# A nanobody at the loop face of amicyanin

Amicyanin is a small bacterial copper protein that carries electrons, and the one targeted here comes from Variovorax.

Target sequence: MNRVSFGGASPRARALRGVVLGTLATFVSLAAHAASVATVDINKFMFMPMEITVAPGTTVRWINHDETPHTVISRDKTKLFVSKAMDTDDKFEFVFAKEGDYTYVCSVHPFMTGVVHVRKQ

Starting nanobody: QVQLVESGGGPVEAGGSLRLSCAASGRTSDILVMAWFRQAPGKEREFLSVLVPIINEASIADSVKGRFTMSRDPAKITVYLQMNGLKPEDTAVYYCAANRGSIARGVDAPEQYDDWGQGTQVTVSS

Modelled complex:
């Protein structure tokens, strides 16, 4: 359940309140781990999460769980990525190399929208 | 399996305009994107624009923004590149390209495209 987004979320569900012993905040490993994968699930005619923030070099993977086909098509001015129709359980991946905000849609259901924010973290 | 034929190139004076056409034939129902590139002598191919037919949206490279426009004929698989305010540095061979698979490595990467036309020469004199 610990996903993604080192830059914002610090869920503490069962993270043991009072775990203060590891407060040495200098454990930031600067190893460039460009191989990370973030998943966006397509379910019930929604991109879940609709909005995600990732570091440069992150692979974003979309997986369609609906019986209805969907697409992932960039709508930012560069049109960087375009998927074919994704049937149930199909996957589409894109590596986001440059900082920016990348809006996208399903071409079959235009109200299905999402955003990938690419930010150094 | 898809054939692309560019037309409309030729000589033009600086400041002039040209409209390039690219007609697609063959298994055109499989086309997901169409794009324009150009290649000046001694240079790498340069991405100019892409059109995504299913959403009827185009993107134009920053290097030609405000001067070049990409559009399509809704009745057939033909795309256009309208080029205004032409400069001598626009002299190049202009290529139409199409891709039938998902674009997962960027629309501006020439290696991403399955099908290419033979190109049409544009020569801008000062």
């Amino acid at each position: 359940m610990n996903r993604v987004s080192f830059g914002g979320a610090s869920p503490r569900a069962r993270a043991l309140r009072g775990v203060v012993l590891g407060t040495l905040a200098t454990f930031v490993s600067l190893a460039a781990h460009a191989a990370s994968v973030a998943t966006v699930d397509i379910n019930k005619f929604m991109f879940m999460p609709m909005e995600i923030t990732v570091a440069p070099g992150t692979t974003v993977r979309w997986i369609n769980h609906d019986e209805t086909p969907h697409t992932v098509i960039s709508r930012d001015k560069t049109k960087l990525f375009v998927s074919k129709a994704m049937d149930t359980d199909d996957k589409f991946e894109f590596v986001f190399a440059k900082e920016g905000d990348y809006t996208y849609v399903c071409s079959v259901h235009p109200f299905m929208t999402g955003v990938v924010h690419v930010r150094k973290q | 399996q898809v054939q692309l034929v560019e037309s409309g190139g030729g000589p033009v004076e600086a400041g002039g305009s040209l409209r390039l056409s690219c007609a697609a034939s063959g298994r055109t129902s499989d086309i997901l994107v169409m794009a324009w590139f150009r290649q000046a002598p001694g240079k790498e191919r340069e991405f100019l624009s892409v059109l995504v037919p299913i959403i009827n949206e185009a993107s134009i490279a920053d290097s030609v923004k405000g001067r070049f426009t990409m559009s399509r004929d809704p009745a057939k698989i033909t795309v256009y590149l309208q080029m205004n305010g032409l400069k001598p540095e626009d002299t190049a061979v202009y290529y139409c390209a199409a891709n039938r698979g998902s674009i997962a490595r960027g629309v501006d990467a020439p290696e991403q495209y399955d099908d290419w036309g033979q190109g049409t020469q544009v020569t801008v004199s000062s």

The site covers much of the target's loop from Ile73 to Lys84, along with Ser107 and a strand running from Phe92 to Phe94. It mixes positive charges (Arg75, Lys77, Lys79, Lys84) with hydrophobic side chains such as Ile73, Leu80 and Val82. All three of the nanobody's binding loops, CDR1 to CDR3, reach it.

The structures and binding changes below all come from a computer model, and none is measured. Each variant is compared with the working design, the best one up to that point. Edits are always to the binder, whose residues are numbered straight along the chain rather than by an antibody scheme.

## The CDRs along the target's long loop

The first variant is Leu32→Thr/Val52→Pro/Val107→Ile. In CDR1, Leu32 rests on the target's Lys84, and in CDR2, Val52 lies against Lys79 and Val82. In CDR3, Val107 touches Lys79 and Leu80 and makes a backbone hydrogen bond with the latter. Predicted recognition of the target is far poorer than in the working design. No reliable pose emerges, so the edits are dropped. Proline could distort CDR2, but any of the three might be responsible.

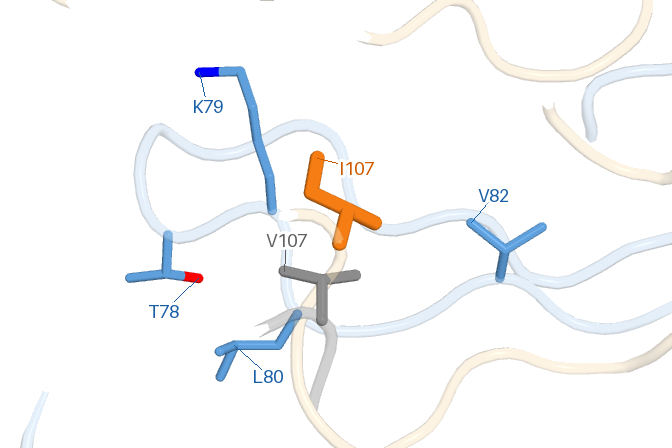
Val107→Ile near the target's Thr78, Lys79, Leu80 and Val82, with the old side chain in gray, the new one in orange and target residues in blue. In every panel, a dashed line is a polar contact in that particular model; some don't hold up in repeat predictions, and the text doesn't count them.

Ile55→Ser alters a CDR2 residue that leans on the target's Ile73 and Ser107. Were the binder to take it on, the expected result would be a large loss of binding. The model cannot place this variant with confidence. A small, polar serine probably leaves Ile73 without its hydrophobic partner, and Ile55 stays.

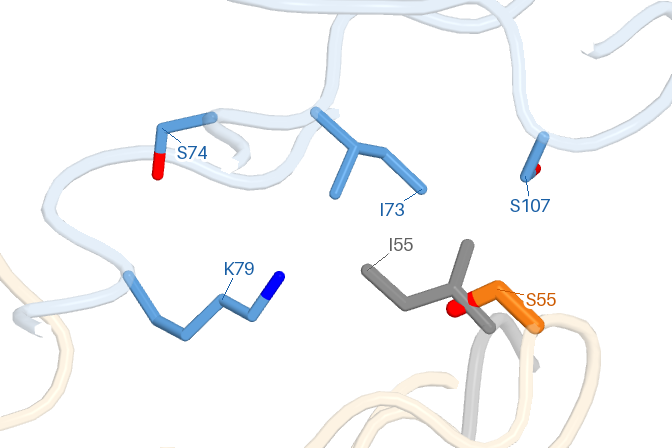
Ile55→Ser beside the target's Ile73, Ser74, Lys79 and Ser107.

Next comes Glu57→Asp/Ile103→Phe/Ala104→Phe. Glu57 forms salt bridges with the target's Arg75 and Lys79, Ile103 meets Val82 through both packing and a backbone hydrogen bond, and Ala104 just grazes the strand. According to the prediction, these edits make the binder much worse at holding the target, and it finds no dependable pose. Aspartate may be too short for the salt bridges, or the two rings may crowd CDR3. None is kept.

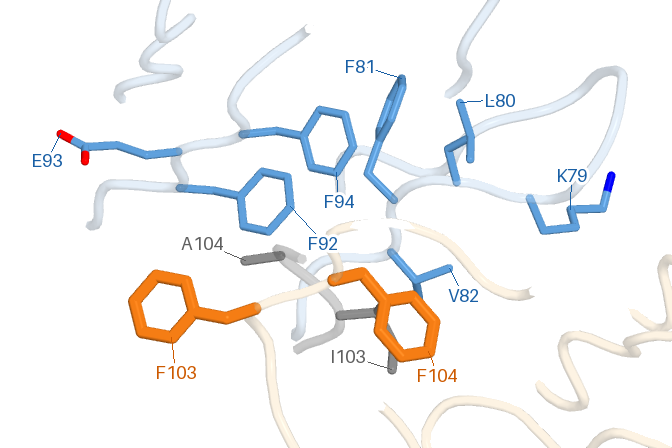
Ile103→Phe/Ala104→Phe with the target's Lys79 to Val82 and Phe92 to Phe94.

Val52→Ile adds one carbon to the side chain lying on the target's Lys79 and Val82. Placed in the working design, it seems favorable to predicted binding. Ile52 keeps both partners and also reaches Ile73, likely filling out a hydrophobic patch. The gain comes even though the binder's Val50 loses touch with Lys79, Ile55 with Ser107, and Ser59 with Thr78. Ile52 joins the working design.

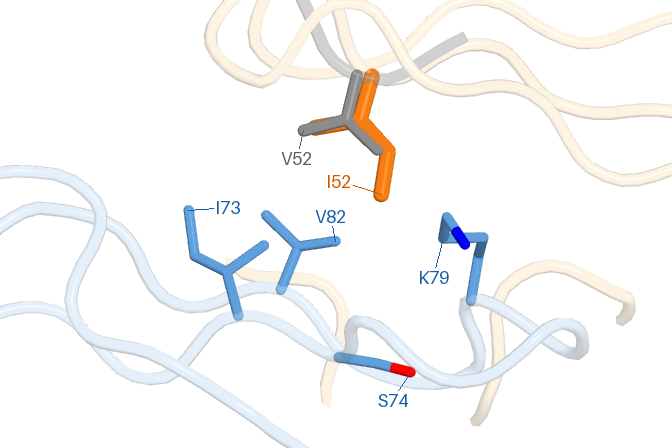
Val52→Ile among the target's Ile73, Ser74, Lys79 and Val82.

## CDR3 and its surroundings

Asn99→His/Ser102→Asn/Ala104→Lys changes three CDR3 positions. Asn99 has no lasting contact, and Ala104 only brushes the strand. Ser102 sits on the target's Ser83 and Phe92 and hydrogen-bonds to the backbone of Lys84. Benchmarked against the working design, the variant ranks higher for predicted binding. His99 stays clear of the target and Asn102 preserves the serine's contacts, while Lys104 lies along Phe92 and Phe94 and hydrogen-bonds to the backbone of Glu93. That grip on the strand may help, though no edit can be credited alone. All three carry forward.

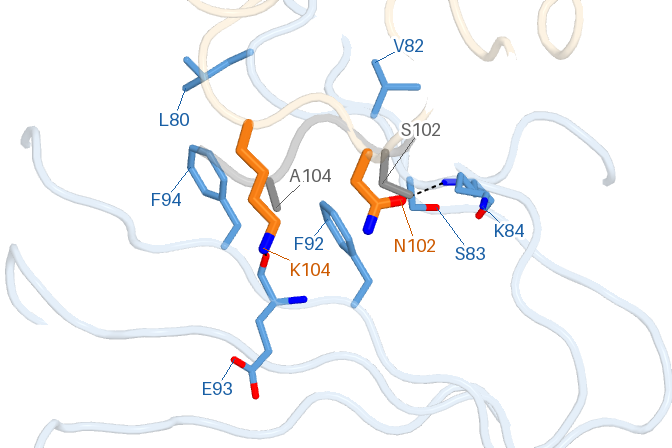
Ser102→Asn/Ala104→Lys near the target's Val82 to Lys84 and Phe92 to Phe94.

Ala109→Val enlarges a residue that makes no regular contact with the target. Modelled recognition is about equal to that of the working design. The valine is also out of reach, which probably explains the indifference, and the edit is not adopted.

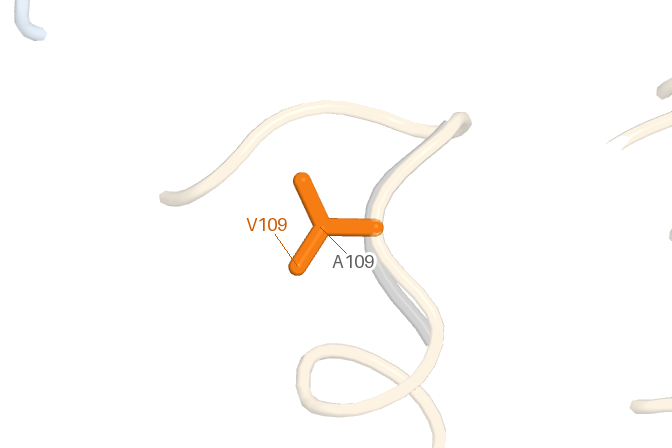
Ala109→Val, with the old binder laid onto the new pose and no target residue close enough to draw.

Val107→Gln replaces a residue that, in the current pose, rests on the target's Thr78 and Lys79 and shares a backbone hydrogen bond with Thr78. With this edit, the computed result would be a steep loss of binding, with no trustworthy pose. Glutamine can make the same backbone bond in principle, so its longer, polar side chain is the likely problem in a spot that suits compact valine. Val107 remains.

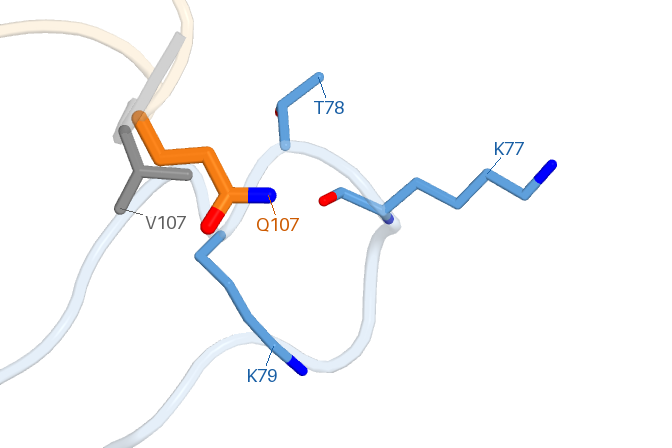
Val107→Gln beside the target's Lys77, Thr78 and Lys79, with the variant laid onto the earlier design's pose.

Arg100→Ser removes a positive charge that only skims the target's Lys84. The prediction leaves the binder essentially no better or worse at holding the target. Serine's contact is just as faint, suggesting that little depends on this side chain. The working design is unchanged.

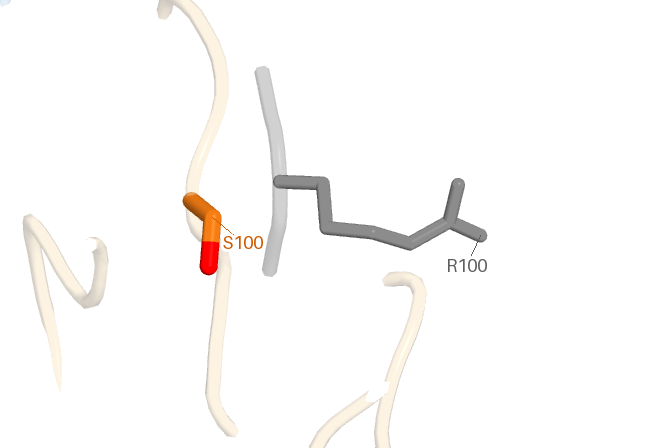
Arg100→Ser, with no target residue near enough to show.

Met34→Leu/Arg100→Ser/Ala109→Val pairs two familiar edits with one in CDR1. Met34 and Ala109 stand off the target, and Arg100 hardly meets Lys84. Together, the edits appear favorable to predicted binding, and all three are kept. No new contacts explain the gain. Since the other two are neutral singly, Leu34 may help by settling the nanobody's own packing, but it is never tested alone and the combination could be what matters.

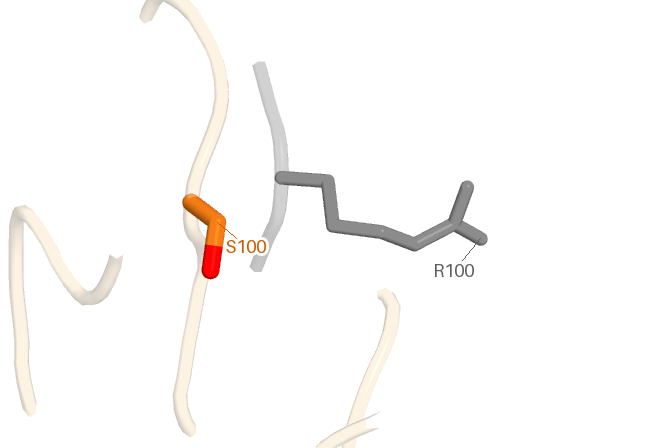
Arg100→Ser in the combined variant, with no target residue within drawing range.

## Where CDR3 meets the strand

Gly106→Pro changes a residue in light contact with the target's Leu80 and Phe94. Against the working design, this variant ranks far lower for predicted binding and has no convincing pose. Glycine allows backbone angles that proline cannot adopt, so the edit may bend CDR3 out of shape right beside Val107. The glycine is retained.

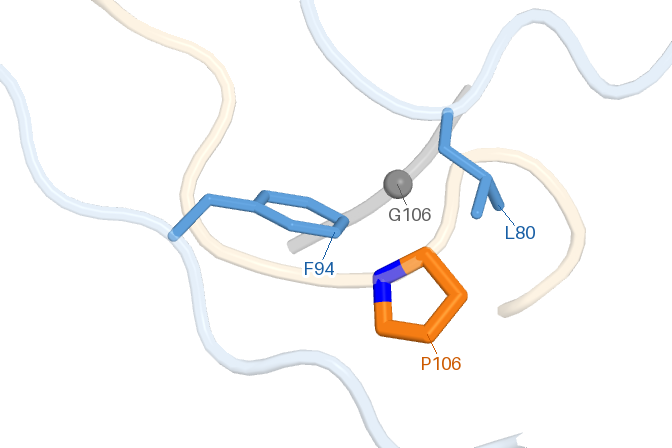
Gly106→Pro next to the target's Leu80 and Phe94.

Lys104→Asp reverses the charge of a residue that by now only brushes the target's Phe92, Glu93 and Phe94. Predicted recognition improves over the working design. Aspartate touches the same residues just as lightly, so the contacts offer no explanation. A negative charge might suit this lysine-rich face overall, despite nearby Glu93, or it might steady CDR3 itself. Asp104 enters the working design.

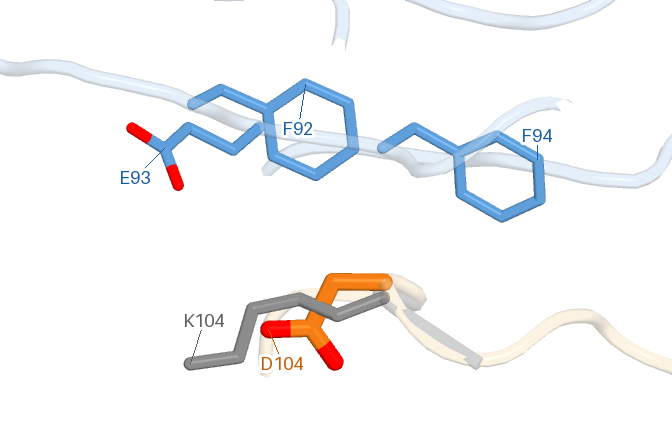
Lys104→Asp facing the target's Phe92, Glu93 and Phe94.

Asp104→Gly then strips away that side chain at the edge of the strand. Were the binder to take this on, the model would expect a large loss of binding. Gly104 grazes Leu80 and Phe94 and no longer reaches Phe92 or Glu93. Alanine, lysine and aspartate all serve here in working designs, which suggests that glycine leaves the loop too flexible. Asp104 stays.

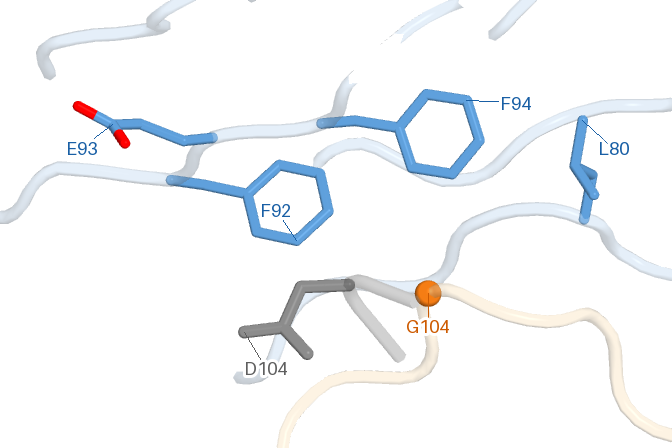
Asp104→Gly near the target's Leu80, Phe92, Glu93 and Phe94.

## Around Lys79 and Val82

Glu57→Gln/Val107→Tyr/Asp108→Trp involves both CDR2 and CDR3. Glu57 pairs with the target's Arg75 and Lys79, Val107 is back on Lys79 and Leu80 with its backbone bond to Leu80, and Asp108 scarcely reaches Leu80. By the prediction, the edits make the binder much worse at holding the target, and its placement becomes uncertain. Neutral glutamine cannot form salt bridges, and two large rings may not fit, but these effects cannot be separated. The variant is set aside.

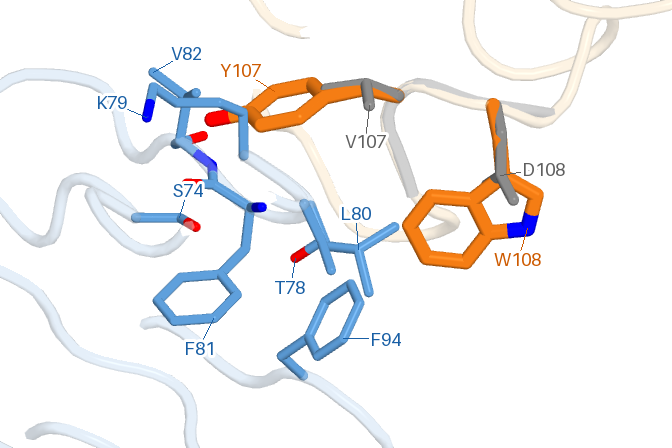
Val107→Tyr/Asp108→Trp near the target's Thr78 to Val82 and Phe94, with the variant laid onto the earlier design's pose.

Ile52→Val restores the original residue where isoleucine touches the target's Ile73, Lys79 and Val82. In the working design, the reversal seems unfavorable to predicted binding. Valine holds on to Val82 alone, which supports the idea that the extra carbon is needed to span the patch. Ile52 is kept.

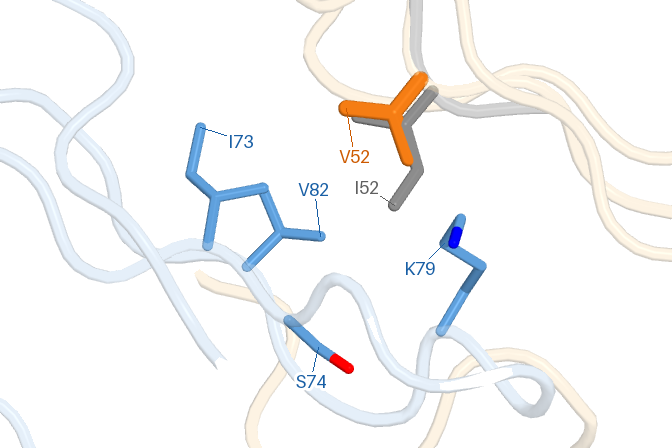
Ile52→Val among the target's Ile73, Ser74, Lys79 and Val82.

Asn102→Phe/Gly106→Ala/Val107→Gly alters three CDR3 residues. Asn102 lies on the target's Lys84 and Phe92 and hydrogen-bonds to the Lys84 backbone, Gly106 skims Leu80 and Phe94, and Val107 sits on Lys79 and Leu80. Benchmarked against the working design, the variant ranks far lower for predicted binding, with no credible pose. Phenylalanine has no polar group to offer, alanine restricts the backbone, and glycine gives up valine's packing. Any of these could contribute, and none is adopted.

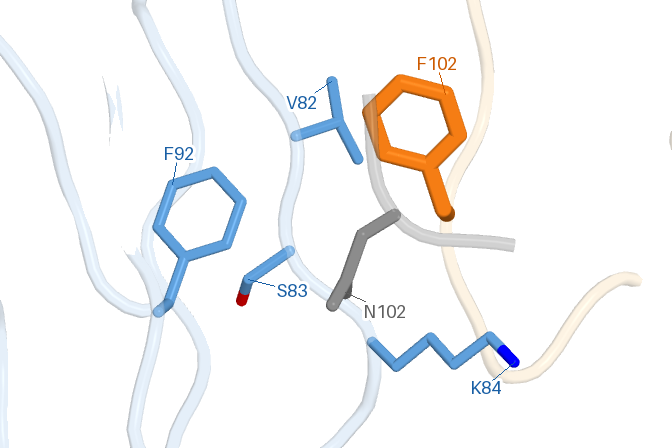
Asn102→Phe beside the target's Val82, Ser83, Lys84 and Phe92.

## What this face of amicyanin wants

The best design overall carries Met34→Leu/Val52→Ile/Asn99→His/Arg100→Ser/Ser102→Asn/Ala104→Asp/Ala109→Val. Its predicted binding is far better than that of the starting nanobody, and its interface is modelled with confidence.

Final sequence: QVQLVESGGGPVEAGGSLRLSCAASGRTSDILVLAWFRQAPGKEREFLSVLIPIINEASIADSVKGRFTMSRDPAKITVYLQMNGLKPEDTAVYYCAAHSGNIDRGVDVPEQYDDWGQGTQVTVSS

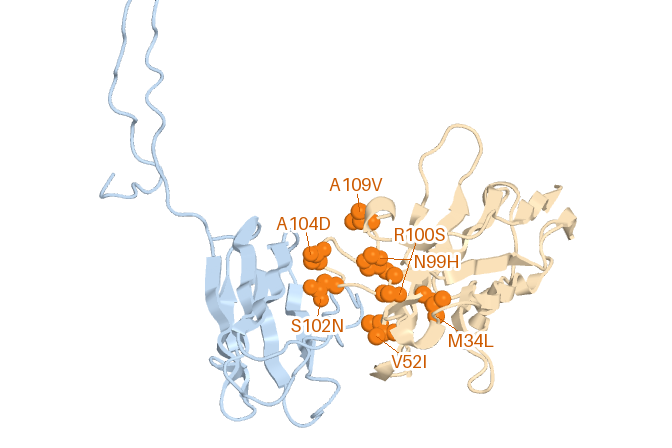
The final complex, with the target in pale blue, the binder in pale orange and side chains that differ from the start as orange spheres.

The predictions favor branched hydrophobic side chains over the target's Ile73, Lys79 and Val82. Isoleucine at binder position 52 spans all three, and Ile55 adds cover for Ile73. The binder's Leu32 and Val33 also rest on Val82, and Ile54 on Ser107.

CDR3 holds the long loop partly through its backbone, with Ile103 bonded to the target's Val82 and Val107 to Leu80. A small polar residue at 102, serine or asparagine, bonds to the backbone of Lys84. In CDR2, Ser59 bonds to the backbone of Lys77, and Glu57 answers the charges of Arg75 and Lys79, though Glu57 is only ever replaced alongside other edits. Aspartate is preferred over lysine at 104, while 100 and 109 tolerate the swaps tried.

The clearest things to avoid, in the model, are serine at 55, glycine at 104, proline at 106 and glutamine at 107. Every variant that replaces Val107 or adds a bulky aromatic ring to CDR3 also fares badly, although most carry several edits. The predictions favor a compact CDR3 that keeps its shape, beside a CDR2 that fills the hydrophobic patch.